# Fitting a minibinder to a DUF3168 protein

An exposed stretch of β-sheet poses a mixed chemical problem: greasy side chains need covering, while the backbone groups and charges beside them need polar partners or water. The target here, a DUF3168 domain-containing protein from *Sphingomonas*, offers such a surface to a 65-residue minibinder. All structures and outcomes below are computed, and none has been checked by experiment.

Target sequence: MSAGAVLYAATLAHLRRRTRVFAAPPLRAAMPRVTLDDPMLGAADASGVSGRVGTIAVTYTDVGEQPERLRALIVAVETAMETMPADLGAEGWRLAGLRLARSRLVRGKAEHWIGTSTFAVRMFRIN

Starting binder: MIKIEKILKMENYYEVKLNKNFTVLYLKHKGKKKSKVLLLGEPDYTEEEKKEAVKLVRKRVKELQ

Each variant is built on, and compared with, the current lead, which is initially the starting binder.

## Asparagine in place of Phe22, tyrosine in place of Leu27

The binder's Phe22 has no steady target contact, and Leu27, on the same third strand, only grazes the target's Ser47, Val49 and Ile126. Predicted affinity is higher, and this variant becomes the current lead.

Tyr27 packs against target Val49 and hydrogen-bonds to the Ser47 backbone, while Asn22 just brushes target Ala96. Binder His29 also engages Ser47, though binder Lys17 loses its bond to Ala96. Tyrosine's ring and hydroxyl plausibly suit this partly polar spot, but neither change is isolated.

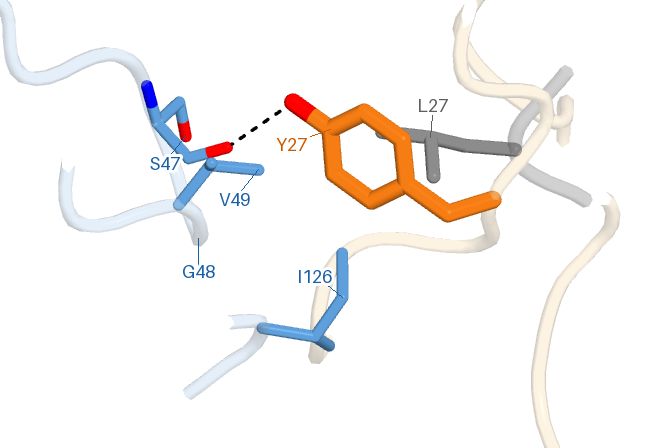
Tyrosine in place of Leu27 near Ser47, Gly48, Val49 and Ile126, with the old side chain gray, the new one orange and target residues blue. Here and below, any dashes link polar atoms that lie close in one sampled model; the description keeps to bonds found in a majority of the models.

## Phenylalanine in place of Tyr27, methionine in place of Leu38

Tyr27 holds the target's Ser47 backbone and Val49; Leu38, on the fourth strand, touches target Ala46 and Val49. The variant scores about level with the current lead, which stays.

Phe27 gives up the hydrogen bond but packs on Val49 and Ile126, and Met38 keeps Val49. Binder Lys36 now bonds to the Ser47 backbone, perhaps compensating.

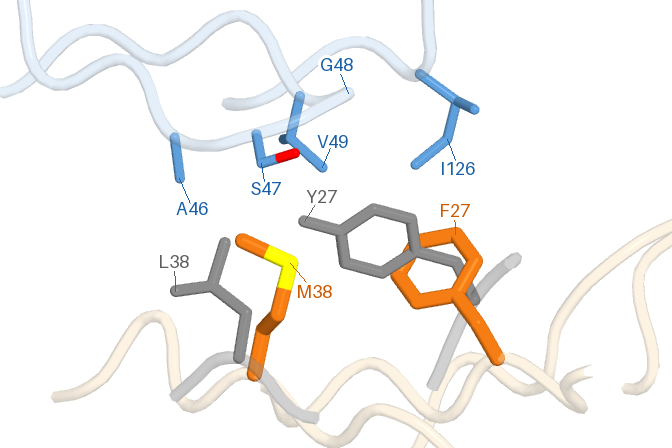
Phenylalanine in place of Tyr27 and methionine in place of Leu38, with target Ala46, Ser47, Val49 and Ile126.

## Phenylalanine in place of both Leu25 and Tyr27

Leu25, on the third strand, rests against the target's Val49 and Phe124, and Tyr27 shares Val49. The pair is computed to be strongly unfavorable.

No reliable binding arrangement emerges. Since Phe27 was tolerated alongside Met38, suspicion falls on Phe25, without proof.

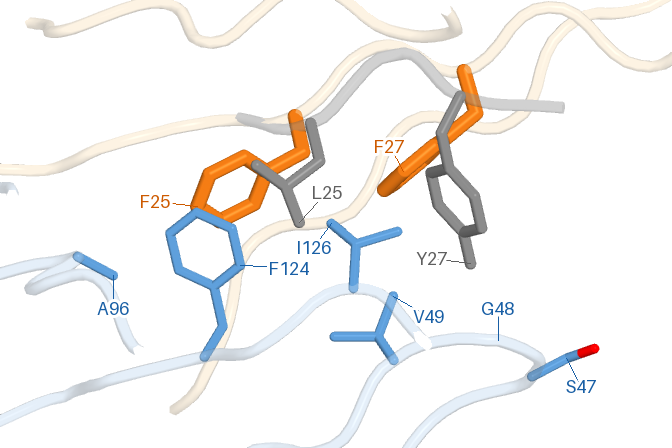
Phenylalanine in place of Leu25 and Tyr27, with target Ser47, Val49, Phe124 and Ile126.

## Tryptophan in place of Lys33

Lys33, on the fourth strand, makes no lasting contact with the target. The predicted effect is positive, and Trp33 joins the current lead.

Trp33 makes none either. Elsewhere, binder Lys17 shifts its backbone partner from target Leu95 to Ala96, and binder Tyr27 and His29 reach target Ile126 and Gly48, respectively. Other contacts lapse, and the gain has no clear explanation.

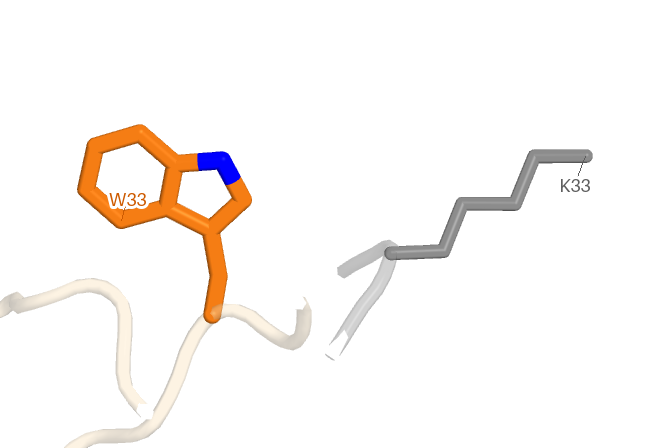
Tryptophan in place of Lys33, with the old binder laid onto the new pose and no target residue close enough to draw.

## Glutamine in place of Glu15, isoleucine in place of Thr23

Glu15, on the second strand, forms a salt bridge with target Arg94 and touches Phe124. Thr23, on the third, hydrogen-bonds to the target's Ala96 backbone. This variant comes out far behind in the prediction.

Gln15 keeps only Phe124, and Ile23 packs on target Arg122. Both polar links are gone, and either loss could be responsible.

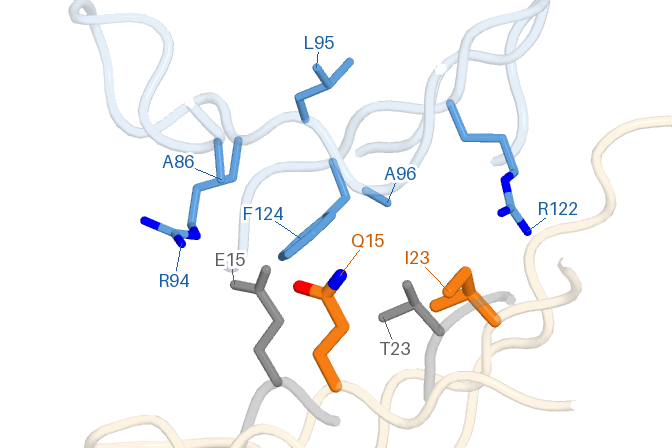
Glutamine in place of Glu15 and isoleucine in place of Thr23, with target Arg94, Ala96, Arg122 and Phe124.

## Isoleucine in place of Thr23

Here only Thr23, partner to the target's Ala96 backbone, changes. Predicted affinity is much lower.

Ile23 touches Ala96 but has no hydroxyl to offer, and binder Lys17 loses its Ala96 bond too. Burying a backbone group without a partner is a likely cost. This change alone suffices for a large drop, leaving the effect of Gln15 unresolved.

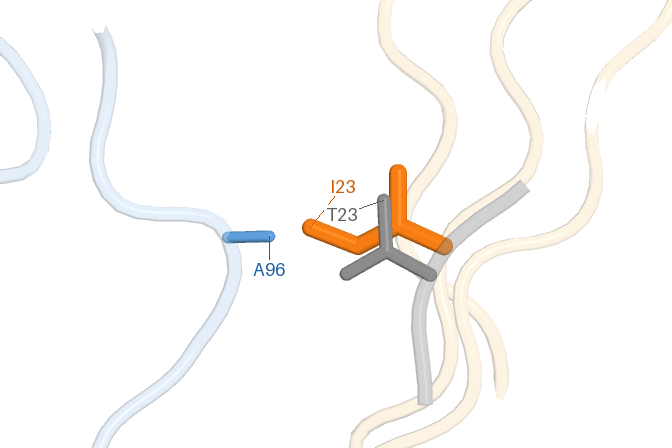
Isoleucine in place of Thr23 beside target Ala96.

## Leucine in place of Tyr26

Tyr26 lies between two contacting residues of the third strand but has no steady target partner. The variant scores above the current lead and replaces it.

Leu26 also stays clear of the target, while binder Asn21 and Leu40 gain packing on target Arg99. Because strand side chains alternate faces, an indirect effect through the binder's own fold is plausible.

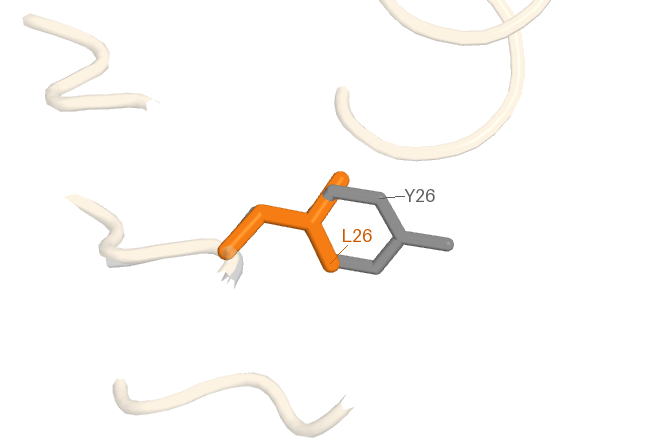
Leucine in place of Tyr26, with no target residue close enough to draw.

## Tyrosine in place of Leu25

Leu25 still lies against the target's Val49 and Phe124. The predicted effect of tyrosine is strongly negative.

The complex cannot be modelled with confidence. A long, rigid ring may not fit where leucine does.

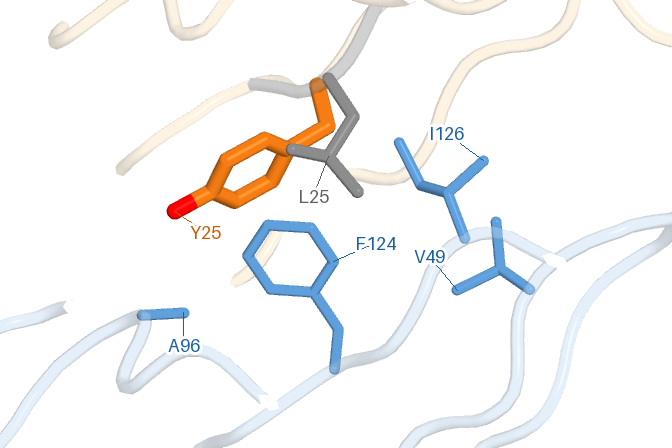
Tyrosine in place of Leu25, with target Val49, Ala96, Phe124 and Ile126.

## Alanine in place of Leu25

This change trims the side chain touching target Val49 and Phe124 to a methyl group. The variant scores far below the current lead.

Again the placement is uncertain. Excess bulk cannot be the cause; alanine probably leaves the hydrophobic patch underfilled.

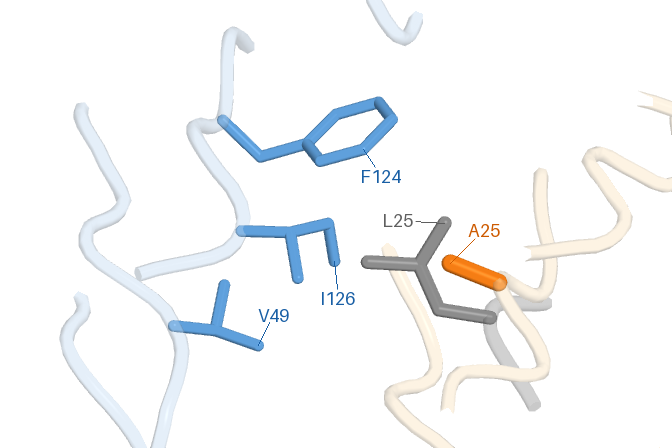
Alanine in place of Leu25, with target Val49, Phe124 and Ile126.

## Tryptophan in place of Leu25

The largest side chain takes over leucine's spot against target Val49 and Phe124. It is computed to be highly unfavorable.

No dependable pose results, suggesting that hydrophobicity cannot make up for unsuitable size and shape.

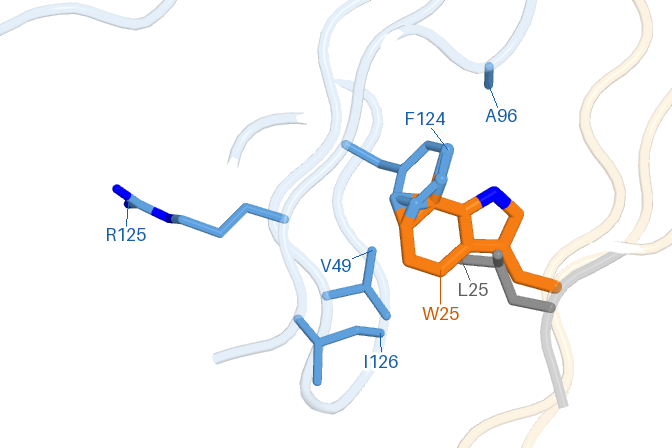
Tryptophan in place of Leu25, with target Val49, Ala96, Phe124 and Ile126.

## Serine in place of Leu25

A small polar residue replaces the leucine covering target Val49 and Phe124. Predicted affinity is far lower.

The model finds no convincing complex. With both larger and smaller residues faring poorly, this spot appears to need a nonpolar group of about leucine's dimensions.

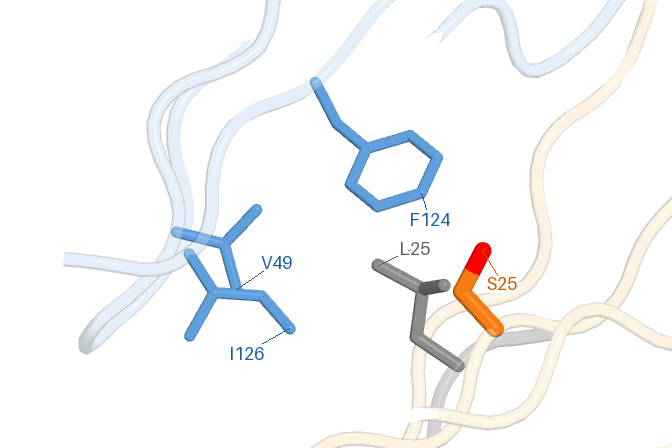
Serine in place of Leu25, with target Val49, Phe124 and Ile126.

## Arginine in place of both Tyr27 and Leu39

Tyr27 bonds to the target's Ser47 backbone and packs on Gly48, Val49 and Ile126. Leu39, on the fourth strand, makes a backbone hydrogen bond to target Arg122. The pair comes out well behind in the prediction.

Arg39 keeps that bond, which needs no particular side chain. Arg27 bonds to the Gly48 backbone and retains Ile126 but leaves Val49. Lost packing or added positive charge near an arginine-rich surface could be responsible; the two changes are not separated.

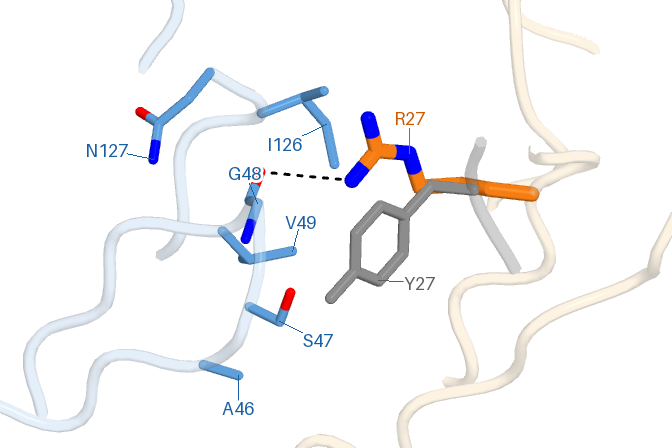
Arginine in place of Tyr27, with target Ser47, Gly48, Val49 and Ile126.

## Tryptophan in place of Leu40

Leu40, in a loop, nestles against the target's Gly97, Leu98, Arg99, Ala120 and Val121, with a backbone hydrogen bond to Arg99. The predicted effect is sharply negative.

Trp40 reaches target Arg122 but loses Leu98 and the hydrogen bond, and binder Glu42 loses its salt bridge with Arg99. The large ring probably displaces the loop.

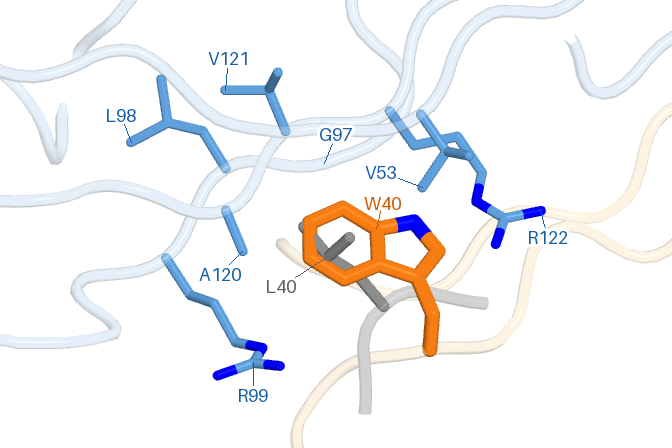
Tryptophan in place of Leu40, with target Gly97, Leu98, Arg99, Ala120, Val121 and Arg122.

## Tryptophan in place of Tyr13

Tyr13, in another loop, lies against the target's Phe124 and Ile126. Predicted affinity is essentially unchanged, so the current lead stands.

Trp13 keeps both contacts and adds target Arg94, which binder Met10 relinquishes. Either aromatic ring seems to serve here.

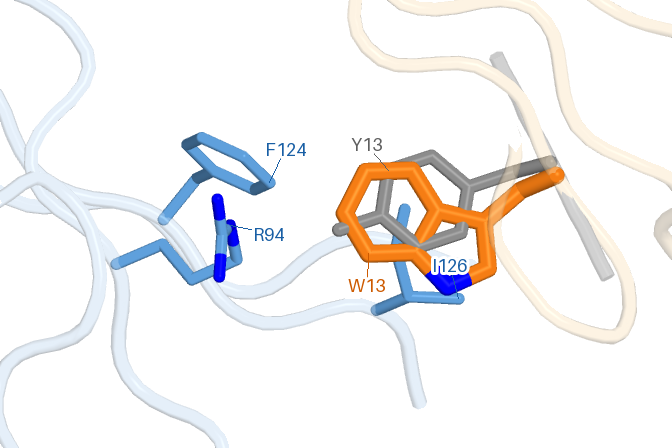
Tryptophan in place of Tyr13, with target Arg94, Phe124 and Ile126.

## Tryptophan in place of Lys36

Lys36, on the fourth strand, touches target Ala46. The variant scores far below the current lead.

Trp36 spreads over the target's Ala44, Ala46, Val49 and Gly51, but binder Leu25 loses Val49. The added contact may come at the expense of a more valuable one.

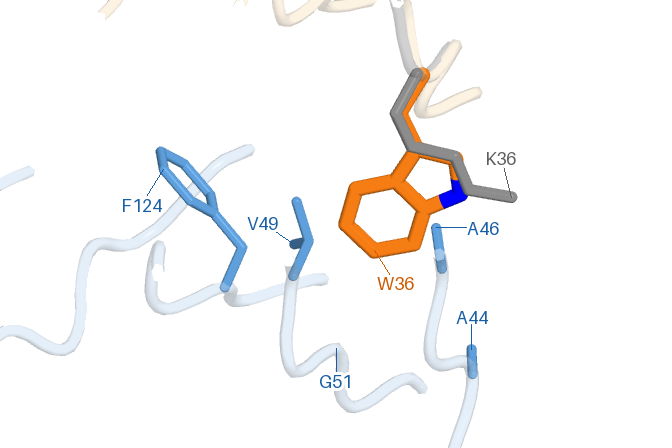
Tryptophan in place of Lys36, with target Ala44, Ala46, Val49 and Gly51.

## Isoleucine in place of Lys36

The same lysine beside target Ala46 becomes a branched, uncharged residue. The predicted effect is neutral, and Lys36 is retained.

Ile36 touches Ala46 and disturbs no other contact. Bulk, rather than lost charge, thus seems the likelier trouble with tryptophan.

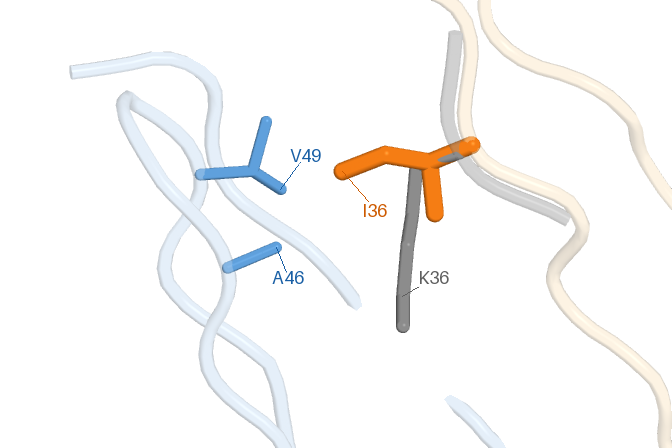
Isoleucine in place of Lys36, with target Ala46 and Val49.

## Aspartate in place of Glu15, histidine in place of Tyr27

Glu15 pairs with target Arg94 and packs on it and Phe124, while Tyr27 spans target Ser47, Gly48, Val49 and Ile126. The combination is computed to be very unfavorable.

Asp15 keeps the salt bridge and His27 the Ser47 backbone bond, but packing on Arg94 and Gly48 disappears, as does binder Glu42's salt bridge with target Arg99. Shorter side chains may fit less snugly, though neither change can be singled out.

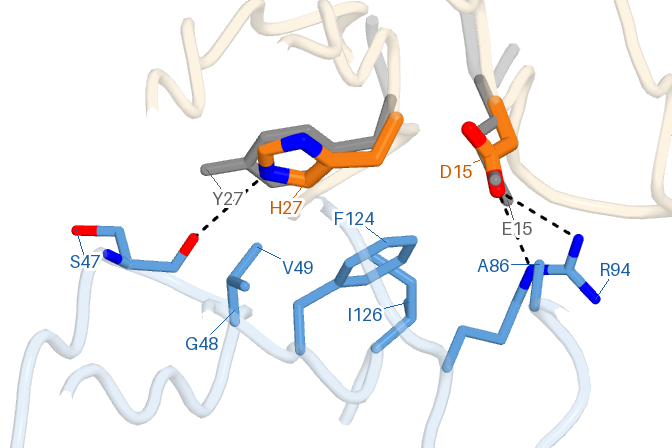
Histidine in place of Tyr27 and aspartate in place of Glu15, with target Ser47, Gly48, Val49, Arg94 and Phe124.

## What the predictions favor

The best design carries Asn22, Leu26, Tyr27 and Trp33. Its interface is modelled with confidence, and its predicted affinity is far higher than the starting binder's.

Final binder: MIKIEKILKMENYYEVKLNKNNTVLLYKHKGKWKSKVLLLGEPDYTEEEKKEAVKLVRKRVKELQ

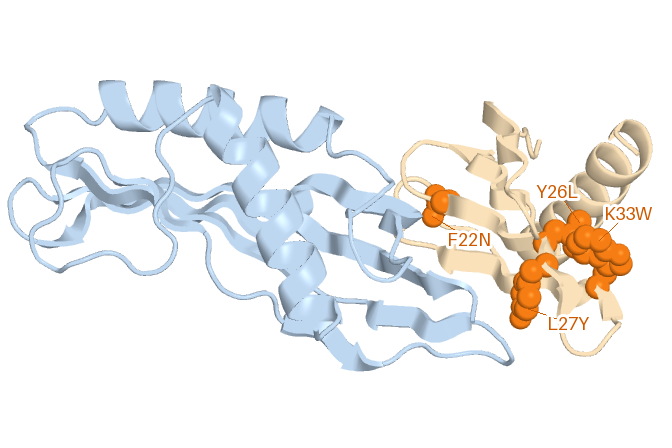
The final complex, with the target pale blue, the binder pale orange and side chains that differ from the start as orange spheres.

The predictions favor closely fitted leucines at binder position 25, against target Val49 and Phe124, and at 40, against the target strands bearing Gly97 and Ala120. Flanking aromatics suit the site: tyrosine or tryptophan at binder position 13, and tyrosine, or possibly phenylalanine, at 27. Leu26 and Trp33 appear to help from outside the interface.

Among polar contacts, binder Thr23's hydroxyl toward the target's Ala96 backbone has the clearest support. Binder Glu15 and Glu42 complement target Arg94 and Arg99, although their separate contributions are untested.

The predictions argue against shrinking or enlarging binder Leu25, replacing Thr23 with a purely hydrophobic residue, or crowding binder positions 36 and 40 with tryptophan.